Designing a nanobody against Arabidopsis RRP4

The chemical problem at this site was how to cover hydrophobic patches that lie among arginines, lysines and histidines. A binder had to bury nonpolar surface while leaving those polar neighbors either paired or exposed to water. The target was the exosome complex component RRP4 homolog from Arabidopsis thaliana, and the binder was a 122-residue nanobody.

Target sequence: MVMRKLQLPLSQTQKVRFERAIERLQSLSSSANSDASVIVTDSIPVNHDDAFLKGHGTSEVDGELLATVCGVVERVDKLVYVRTLRARYKPEVGDIVVGRVIEVAQKRWRVELNFNQDGVLMLSSMNMPDGIQRRRTSVDELNMRNIFVEHDVVCAEVRNFQHDGSLQLQARSQKYGKLEKGQLLKVDPYLVKRSKHHFHYVESLGIDLIIGCNGFIWVGEHVEVRDPMAIDDQKDEEMISSSSTGKEQSHIPLETRQTICRIGNAIRVLSNLGFTVTLEVIMETVNLSNSKNIDIHDMLGSEFHVVVAENEAERRRTKRKK

Starting nanobody: QVQLVESGGGLVQAGGSLRLSCAASGRTFSYYGMAWFRRAPGKEREFVAAITWSGDSTFYTDSVKGRFTISRDHAKNTVSLQMNSLRPEDTAVYYCAAQSYWLFGYSEYDYWGQGTRVTVSA

A model of the two together, with the target as the first chain:
């Protein structure tokens, strides 16, 4: 972990505190699960008495192993390689992703995912109430726009890869689809780990949290999963019921909007510091902001960034002693 | 807590241009979605244009697309509405509005200005 791209003005006292916290984190990383950051031409320590294998982002020059790319040194058995930071999303089939609609086209939507090409969600890959295959030739732009429009935030699953390298998405479950009444946070994909749970409900706060494998994260008001039997009783429910009625009718209390914003700011701070973003770390950061009486509007300031870095260094030290 | 003050309204001939400005007090910049609404005499208030705090997204009602441009100035904490090719039906009181703790898919606004009158003569 290095202090980089923290573009906030720090006072001299804040610089000292921050540098101290980063030094502690770097010291701990070599003994816990070392994520040694390097830049091009940095020397990568290796034991020349033992065999090692040169991996991606390394080159041997005059008996020294050097980084050829910027990133984090990783060691797996005898293999030493550099994993690049700020790499774009590297998709895998079945990944849960969050994205933003950027184009409504015939029979498909293009979705921004922080990949080298856009995601493609076909109308036929949606969970449609009427079985969509009967009348495709009569579908017009209006029907597509009744489902998603530009700037809508959506949750989907990676289905496969197209020959041109684009991602084919699908949304065939009630947990996928349009996301409303929330915030979209974009973090570098390497800060998110694939896990068995990407959908989280924070019951005490009434908040849904969706951590996309692509580093896009949704924080929004909790939405109850609709009863499938009630949906079957209401024809055209997807077109006329929840998406348009819910937007116009539902007032969100200010306290809920503040809570969503505070969680979003915690994610932004963790991202700016380059920390792994998990539910546990997010909620710890939120709790820290409350215990320090940091107002939501001040969470993105220099002081809170320093406080979070100091807290993470102390948390990792305490964890090692136990 | 946030005060919104509009300026720049007035009388203009059809085909002319006006630039409306809205000054927002307060230090919160990343949380306010800003919008312009208008109310013509005898009609309900209608949405005109909106902009996210980042400026990455702008939204327009169909009747003003291509003629009106919303923009914001981070240094002055202001939002502007450039209105070109004005028509008599654009005559209205124009209101600046702000949504604190802005959320995707949420269209209610918490703070409103007093309005500035725009009259477009034939």
């Amino acid at each position: 972990m290095v202090m980089r791209k923290l573009q906030l003005p720090l006072s001299q006292t804040q610089k000292v505190r921050f540098e101290r916290a980063i030094e502690r984190l770097q010291s701990l990383s070599s003994s816990a699960n070392s994520d040694a950051s390097v830049i091009v031409t940095d020397s990568i320590p290796v034991n020349h008495d033992d065999a090692f294998l040169k991996g991606h982002g390394t080159s041997e020059v005059d008996g020294e192993l050097l980084a050829t790319v910027c990133g984090v040194v990783e060691r797996v058995d005898k293999l030493v390689y550099v994993r690049t930071l700020r790499a774009r999303y590297k998709p895998e089939v079945g990944d849960i992703v969050v994205g933003r609609v950027i184009e409504v086209a015939q029979k498909r939507w293009r979705v921004e995912l922080n990949f080298n090409q856009d995601g493609v969600l076909m109308l036929s890959s949606m969970n449609m109430p009427d079985g969509i295959q009967r009348r495709r030739t009569s579908v017009d732009e209006l029907n597509m726009r009744n489902i998603f429009v530009e700037h809508d935030v959506v949750c989907a699953e990676v289905r496969n890869f197209q020959h041109d390298g684009s991602l084919q998405l699908q949304a065939r479950s009630q947990k996928y689809g349009k996301l409303e009444k929330g915030q979209l946070l974009k973090v570098d994909p390497y800060l998110v780990k694939r896990s068995k749970h990407h959908f989280h409900y924070v019951e005490s706060l009434g908040i849904d949290l969706i951590i996309g494998c692509n580093g896009f994260i949704w924080v929004g008001e909790h939405v109850e999963v609709r009863d499938p039997m009630a949906i079957d009783d209401q024809k055209d429910e997807e077109m006329i019921s929840s998406s348009s009625t819910g937007k116009e009718q539902s007032h969100i209390p200010l306290e809920t909007r503040q809570t969503i914003c505070r969680i979003g700011n915690a994610i932004r701070v963790l991202s700016n510091l380059g920390f792994t973003v998990t539910l546990e770390v997010i909620m710890e950061t939120v709790n820290l902001s409350n215990s320090k009486n940091i107002d939501i509007h001040d969470m993105l300031g220099s002081e809170f960034h320093v406080v979070v870095a100091e807290n993470e260094a102390e948390r990792r030290r305490t964890k090692r002693k136990k | 807590q946030v005060q919104l003050v509009e300026s720049g309204g007035g009388l203009v001939q059809a085909g002319g241009s006006l630039r409306l400005s809205c000054a927002a007090s307060g230090r919160t910049f990343s949380y306010y979605g800003m919008a312009w609404f208008r109310r013509a005499p005898g009609k309900e208030r209608e949405f005109v244009a909106a902009i996210t705090w980042s400026g990455d997204s702008t939204f327009y009602t169909d009747s003003v697309k291509g003629r009106f441009t919303i923009s914001r100035d981070h240094a002055k904490n202001t939002v502007s509405l450039q209105m070109n090719s004005l028509r008599p039906e654009d005559t209205a009181v124009y209101y600046c509005a702000a949504q604190s703790y802005w959320l995707f898919g949420y269209s209610e606004y918490d703070y409103w200005g007093q309005g500035t009158r725009v009259t477009v003569s034939a």

All structures and outcomes here came from computed models, and none was measured. Numbering is sequential along each chain, with no antibody scheme applied.

In the starting model, the binder's CDR3 made much of the interface. Its Tyr101 lay against target Leu254, Arg257, Gln258, Cys261, Ile296 and His297, and its Leu103 against target Lys181, Gly182, Arg257 and Ile260. Binder Phe104 covered target Val153, Leu184 and Trp218 and formed backbone hydrogen bonds with target Lys181 and Gly182. Binder Tyr106 met target His251 and Ile252, and binder Asp110 formed a salt bridge with target Arg257. CDR1 reached target Asn265 and His297, while CDR2 reached target Arg100 and His151.

Round 1 introduced S30R and F59Y. The prediction was that the target would probably find this variant a looser partner than the starting design. In CDR1, binder Ser30 had made no consistent contact, whereas the arginine rested against target His297. In CDR2, Tyr59 lay on target His151 as the phenylalanine had. Binder Thr28 lost target His297, and binder Ser57 lost its hydrogen bond to target Arg100. Such losses may have outweighed the gains, but neither edit could be blamed alone. Both were dropped.

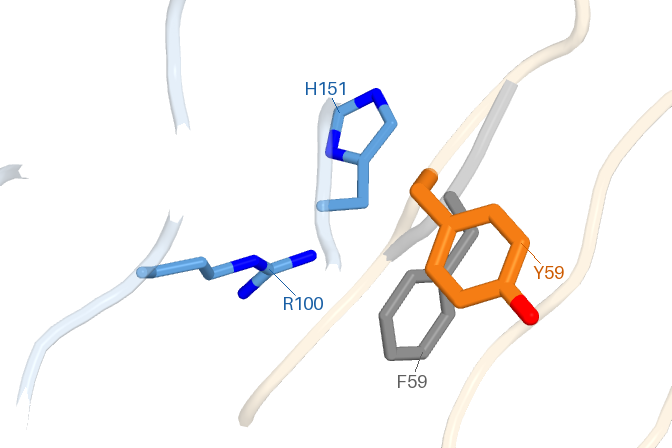
F59Y near target Arg100 and His151, with the old binder overlaid on the new pose, the old side chain in gray, the new one in orange and target residues in blue. Only one of the repeated predictions is pictured each time, with dashes for its possible hydrogen bonds; the text follows the consensus of the predictions, so the two can differ.

Round 2 combined D56E, S57Y and S100A. Predicted binding by this variant far surpassed that of the starting design. Binder Asp56 had lacked a steady partner, but the longer glutamate formed a salt bridge with target Lys186. Binder Ser57 had hydrogen-bonded to target Arg100, while the tyrosine packed against that arginine and hydrogen-bonded to target Lys186. An aromatic ring suits an arginine's flat guanidinium group and aliphatic stem. In CDR3, Ala100 kept the serine's backbone hydrogen bond to target Arg257. The new contacts pointed to CDR2, although no edit was isolated. All three were carried forward.

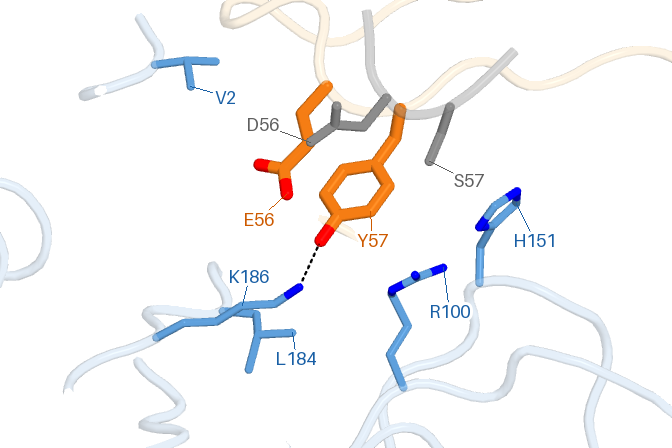
S57Y and D56E, with target residues including Arg100, His151, Leu184 and Lys186.

Round 3 tried T52S, A100S and Y111S. Relative to the best design so far, they made the modelled interaction much weaker. The variant could not be placed reliably on the target, so there were no new contacts to interpret. Beforehand, binder Thr52 in CDR2 and Tyr111 in CDR3 had no regular target contacts, and Ala100 bonded to target Arg257 only through its backbone. That left the drop unexplained, and the edits were discarded.

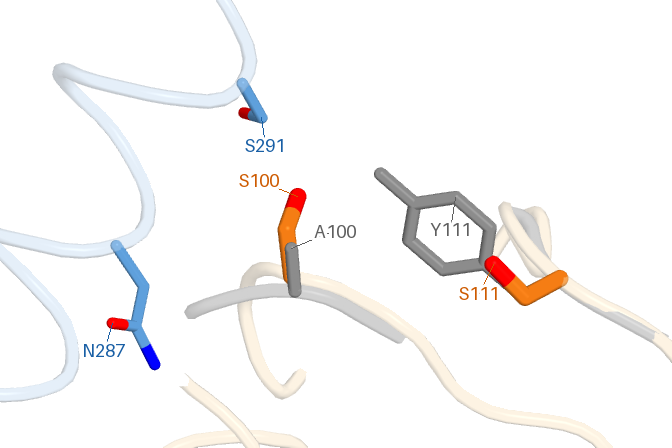
A100S and Y111S, with the old binder overlaid on the new pose and target Asn287 and Ser291 drawn.

Round 4 paired Y57E with A100P. With these engineered in, the target was expected to find the binder a looser partner. Binder Glu57 formed a salt bridge with target Arg100, giving up the tyrosine's packing there and its hydrogen bond to target Lys186. Binder Pro100 kept the backbone bond and added contact with target Leu254, while binder Tyr31 lost target Cys261 and Ile296. An exposed charge pair may have been a poor trade for the ring, though the proline complicated that reading. The round 2 design stayed.

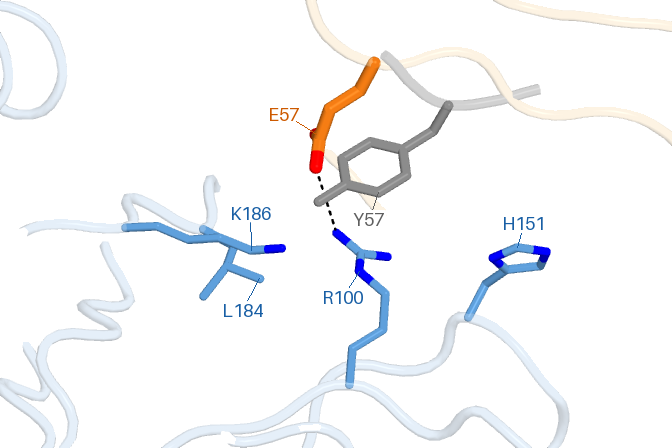
Y57E among target Arg100, His151, Leu184 and Lys186.

Round 5 brought in W53D, A100P and Y109W. Computed binding surpassed that of the best design so far. In CDR2, Trp53 had rested on target Arg268, whereas the aspartate found no lasting contact. Binder position 109 in CDR3 had none before or after, and Pro100 kept the backbone bond to target Arg257. Binder Tyr57 gained packing on target His151, while binder Tyr31 and Tyr101 lost theirs on target Ile296. Extra negative charge might have suited this basic site, but the contacts gave no clear explanation. All three edits were kept.

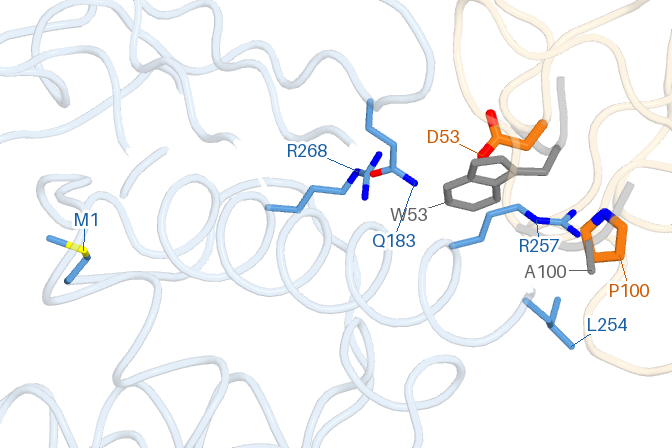
A100P and W53D, with target residues including Gln183, Leu254, Arg257 and Arg268.

Round 6 tested F59Y and P100Q. They made the predicted interaction neither stronger nor weaker than that of the round 5 design. Either ring at binder position 59 lay on target His151. Binder Gln100 retained the bond to target Arg257, which needs no particular side chain, and also reached target Leu254 without evident benefit. Neither edit was adopted.

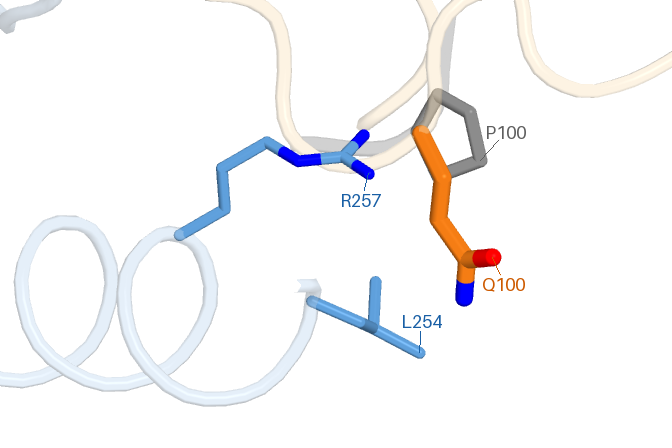
P100Q beside target Leu254 and Arg257.

Round 7 made P100A and Y111S. The target was predicted to find this an essentially unchanged partner. Binder Ala100 held the same backbone bond, and position 111 had no steady target contact as tyrosine or serine. Framework Lys65 gained a salt bridge to target Glu150, while binder Tyr57 lost a hydrogen bond to target Arg100 and packing on target His151. These shifts may have offset each other. The round 5 design remained.

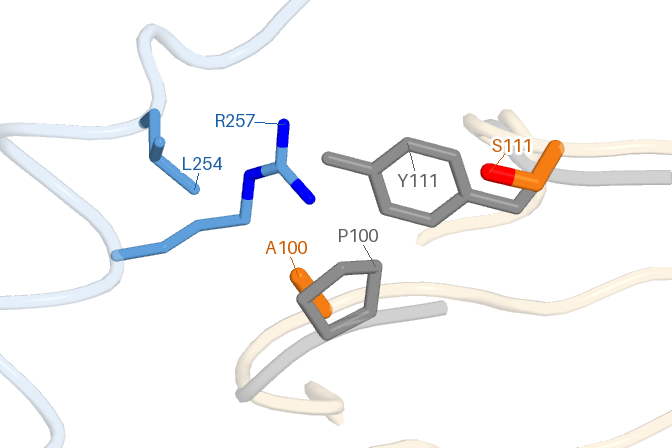
P100A and Y111S, with target Leu254 and Arg257.

Round 8 joined E56D with F59Y. Modelled binding resembled that of the best design so far. The shorter binder Asp56 lost the salt bridge to target Lys186, and binder Tyr57 lost its hydrogen bond to the same lysine. Binder Tyr59 preserved the packing on target His151. This suggested that the lysine contacts were worth little, perhaps because water competes well for exposed charges. The edits were set aside.

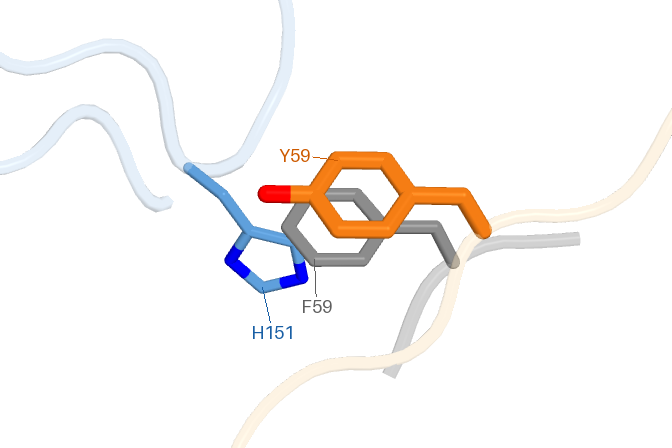
F59Y next to target His151.

Round 9 put F59Y together with P100A. Relative to the best design so far, the pair left the computed interaction about as strong as before. Binder Tyr59 still covered target His151, and binder Ala100 still bonded to target Arg257, so each did its predecessor's job. A new hydrogen bond from binder Glu108 to target Ser250 brought no apparent advantage. The round 5 design stood.

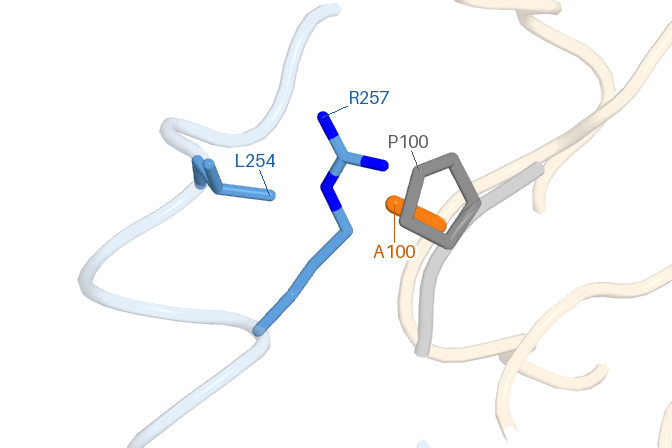
P100A near target Leu254 and Arg257.

Round 10 combined T52S, F59Y, P100A and Y111S. With all four built in, the target was expected to find the binder a slightly tighter partner. Binder positions 52 and 111 still lacked regular target contacts, and positions 59 and 100 kept theirs. Binder Phe104 gained packing on target Gln183, while binder Tyr57 lost its hydrogen bond to target Arg100. The small gain could not be assigned to one edit, but it showed that T52S and Y111S, both part of round 3, were tolerable in this setting. All four were carried forward.

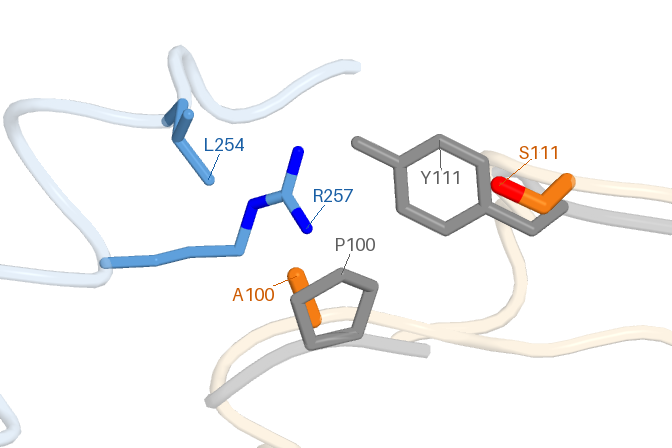
P100A and Y111S, shown with target Leu254 and Arg257.

Round 11 tried E56D, A100Q and W109Y. Predicted binding was similar to that of the round 10 design. As in round 8, binder positions 56 and 57 lost their links to target Lys186. Binder Gln100 added contact with target Leu254, and neither aromatic at position 109 engaged the target. The lysine contacts again looked dispensable. None of the edits was retained.

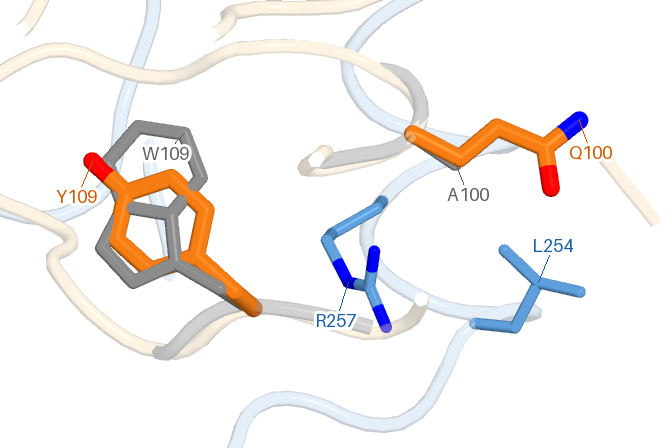
A100Q and W109Y, with target Leu254 and Arg257.

Round 12 introduced Y59S and L103N. They made the modelled interaction weaker than that of the best design so far. Binder Ser59 lost the ring's contact with target His151, and neighboring Tyr57 and Thr58 lost that histidine too. Binder Leu103 had fitted against target Lys181, Gly182, Arg257 and Ile260, whereas the asparagine met only target Gly182 and Ile252. A polar amide is costly to bury where a leucine sat, so either edit could have contributed. Both were dropped.

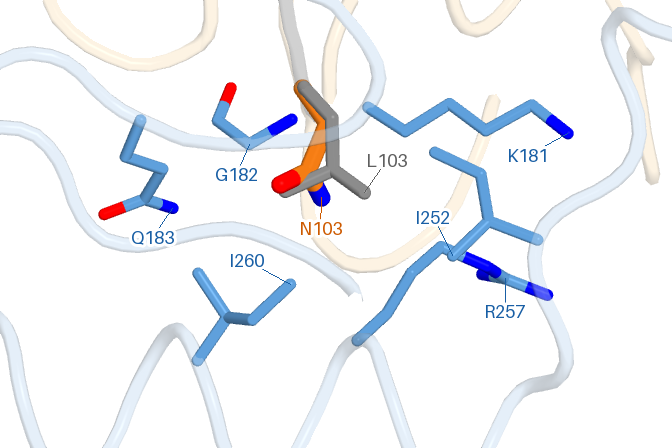
L103N among target Lys181, Gly182, Gln183, Ile252, Arg257 and Ile260.

Round 13 tested A100L alone. The prediction was that the target would find it much the same partner. Binder Leu100 kept the backbone bond to target Arg257 and packed on target Leu254. Elsewhere, binder Tyr101 regained target Ile296, while binder Phe104 lost target Gln183. As with glutamine, reaching that target leucine seemed to bring no net benefit, and the alanine stayed.

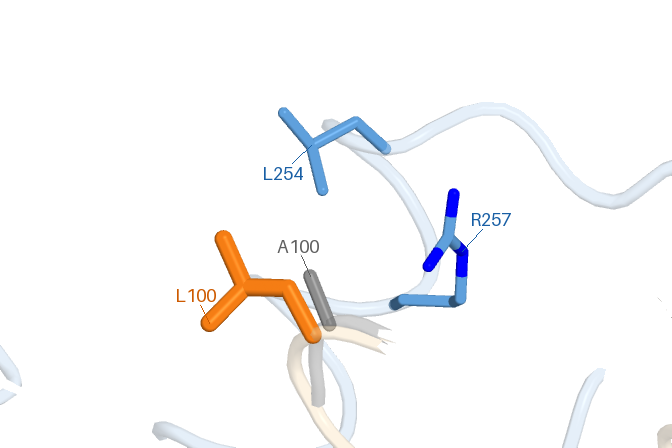
A100L beside target Leu254 and Arg257.

Round 14 tested W109Y alone. Computed binding resembled that of the best design so far. Neither ring at this binder position touched the target consistently, which probably explained the indifference and suggested that Y109W had not driven the gain in round 5. The tryptophan stayed.

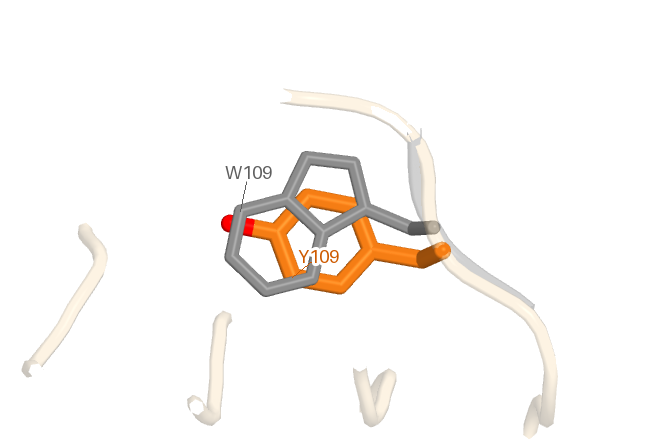
W109Y, with no target residue close enough to be drawn.

Round 15 combined E56D, Y57S and A100P. Relative to the best design so far, they made the predicted interaction much weaker, and no dependable binding arrangement emerged. Previously, binder Glu56 had paired with target Lys186, binder Tyr57 had engaged target Arg100, His151 and Lys186, and binder Ala100 had bonded to target Arg257. Since Asp56 and Pro100 had each been tolerated elsewhere, losing the tyrosine was the likeliest cause, although a combined effect remained possible. The edits were discarded.

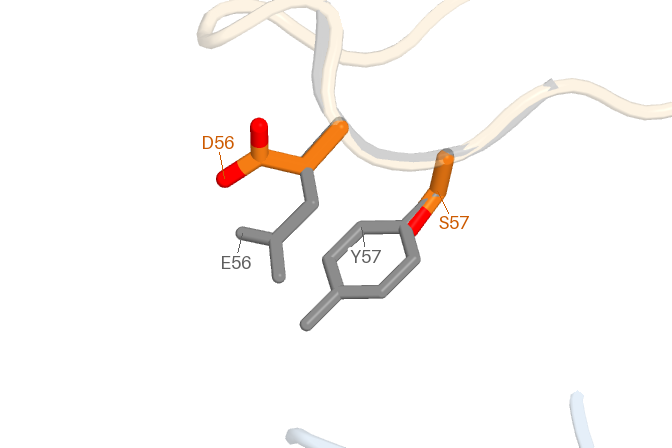
Y57S and E56D, with the old binder overlaid on the new pose and no target residue close enough to be drawn.

The best design overall was that of round 10, carrying T52S, W53D, D56E, S57Y, F59Y, S100A, Y109W and Y111S. It was predicted to bind far better than the starting nanobody, with a confidently modelled interface.

Final sequence: QVQLVESGGGLVQAGGSLRLSCAASGRTFSYYGMAWFRRAPGKEREFVAAISDSGEYTYYTDSVKGRFTISRDHAKNTVSLQMNSLRPEDTAVYYCAAQAYWLFGYSEWDSWGQGTRVTVSA

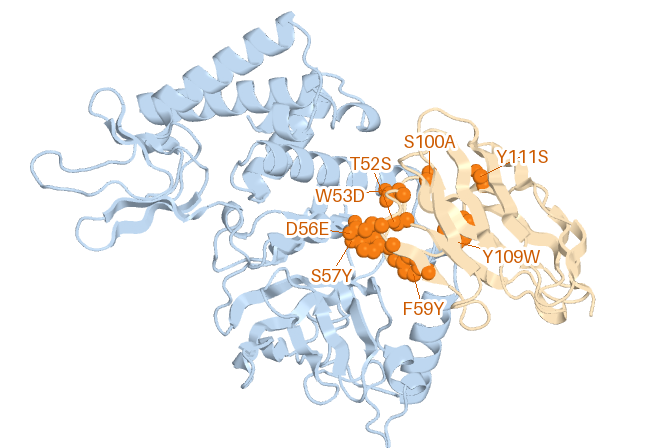
The whole final complex, with the target in pale blue, the binder in pale orange and side chains that differ from the start as orange spheres.

The predictions favored aromatic residues in CDR2: tyrosine at binder position 57 against target Arg100 and His151, and phenylalanine or tyrosine at 59 against that histidine. They also favored hydrophobic Leu103 in CDR3, although all these preferences were inferred from combined edits. Binder Tyr31, Tyr101, Phe104, Tyr106 and Asp110 supplied much of the remaining packing and polar pairing, but were never varied. Binder position 56 accepted either acidic residue, 109 accepted tyrosine or tryptophan, and 100 accepted alanine, proline, glutamine or leucine, with serine seen only in designs predicted to be weaker. The changes to avoid, on this evidence, were those that traded the rings at binder positions 57 and 59, or the leucine at 103, for small polar or charged side chains.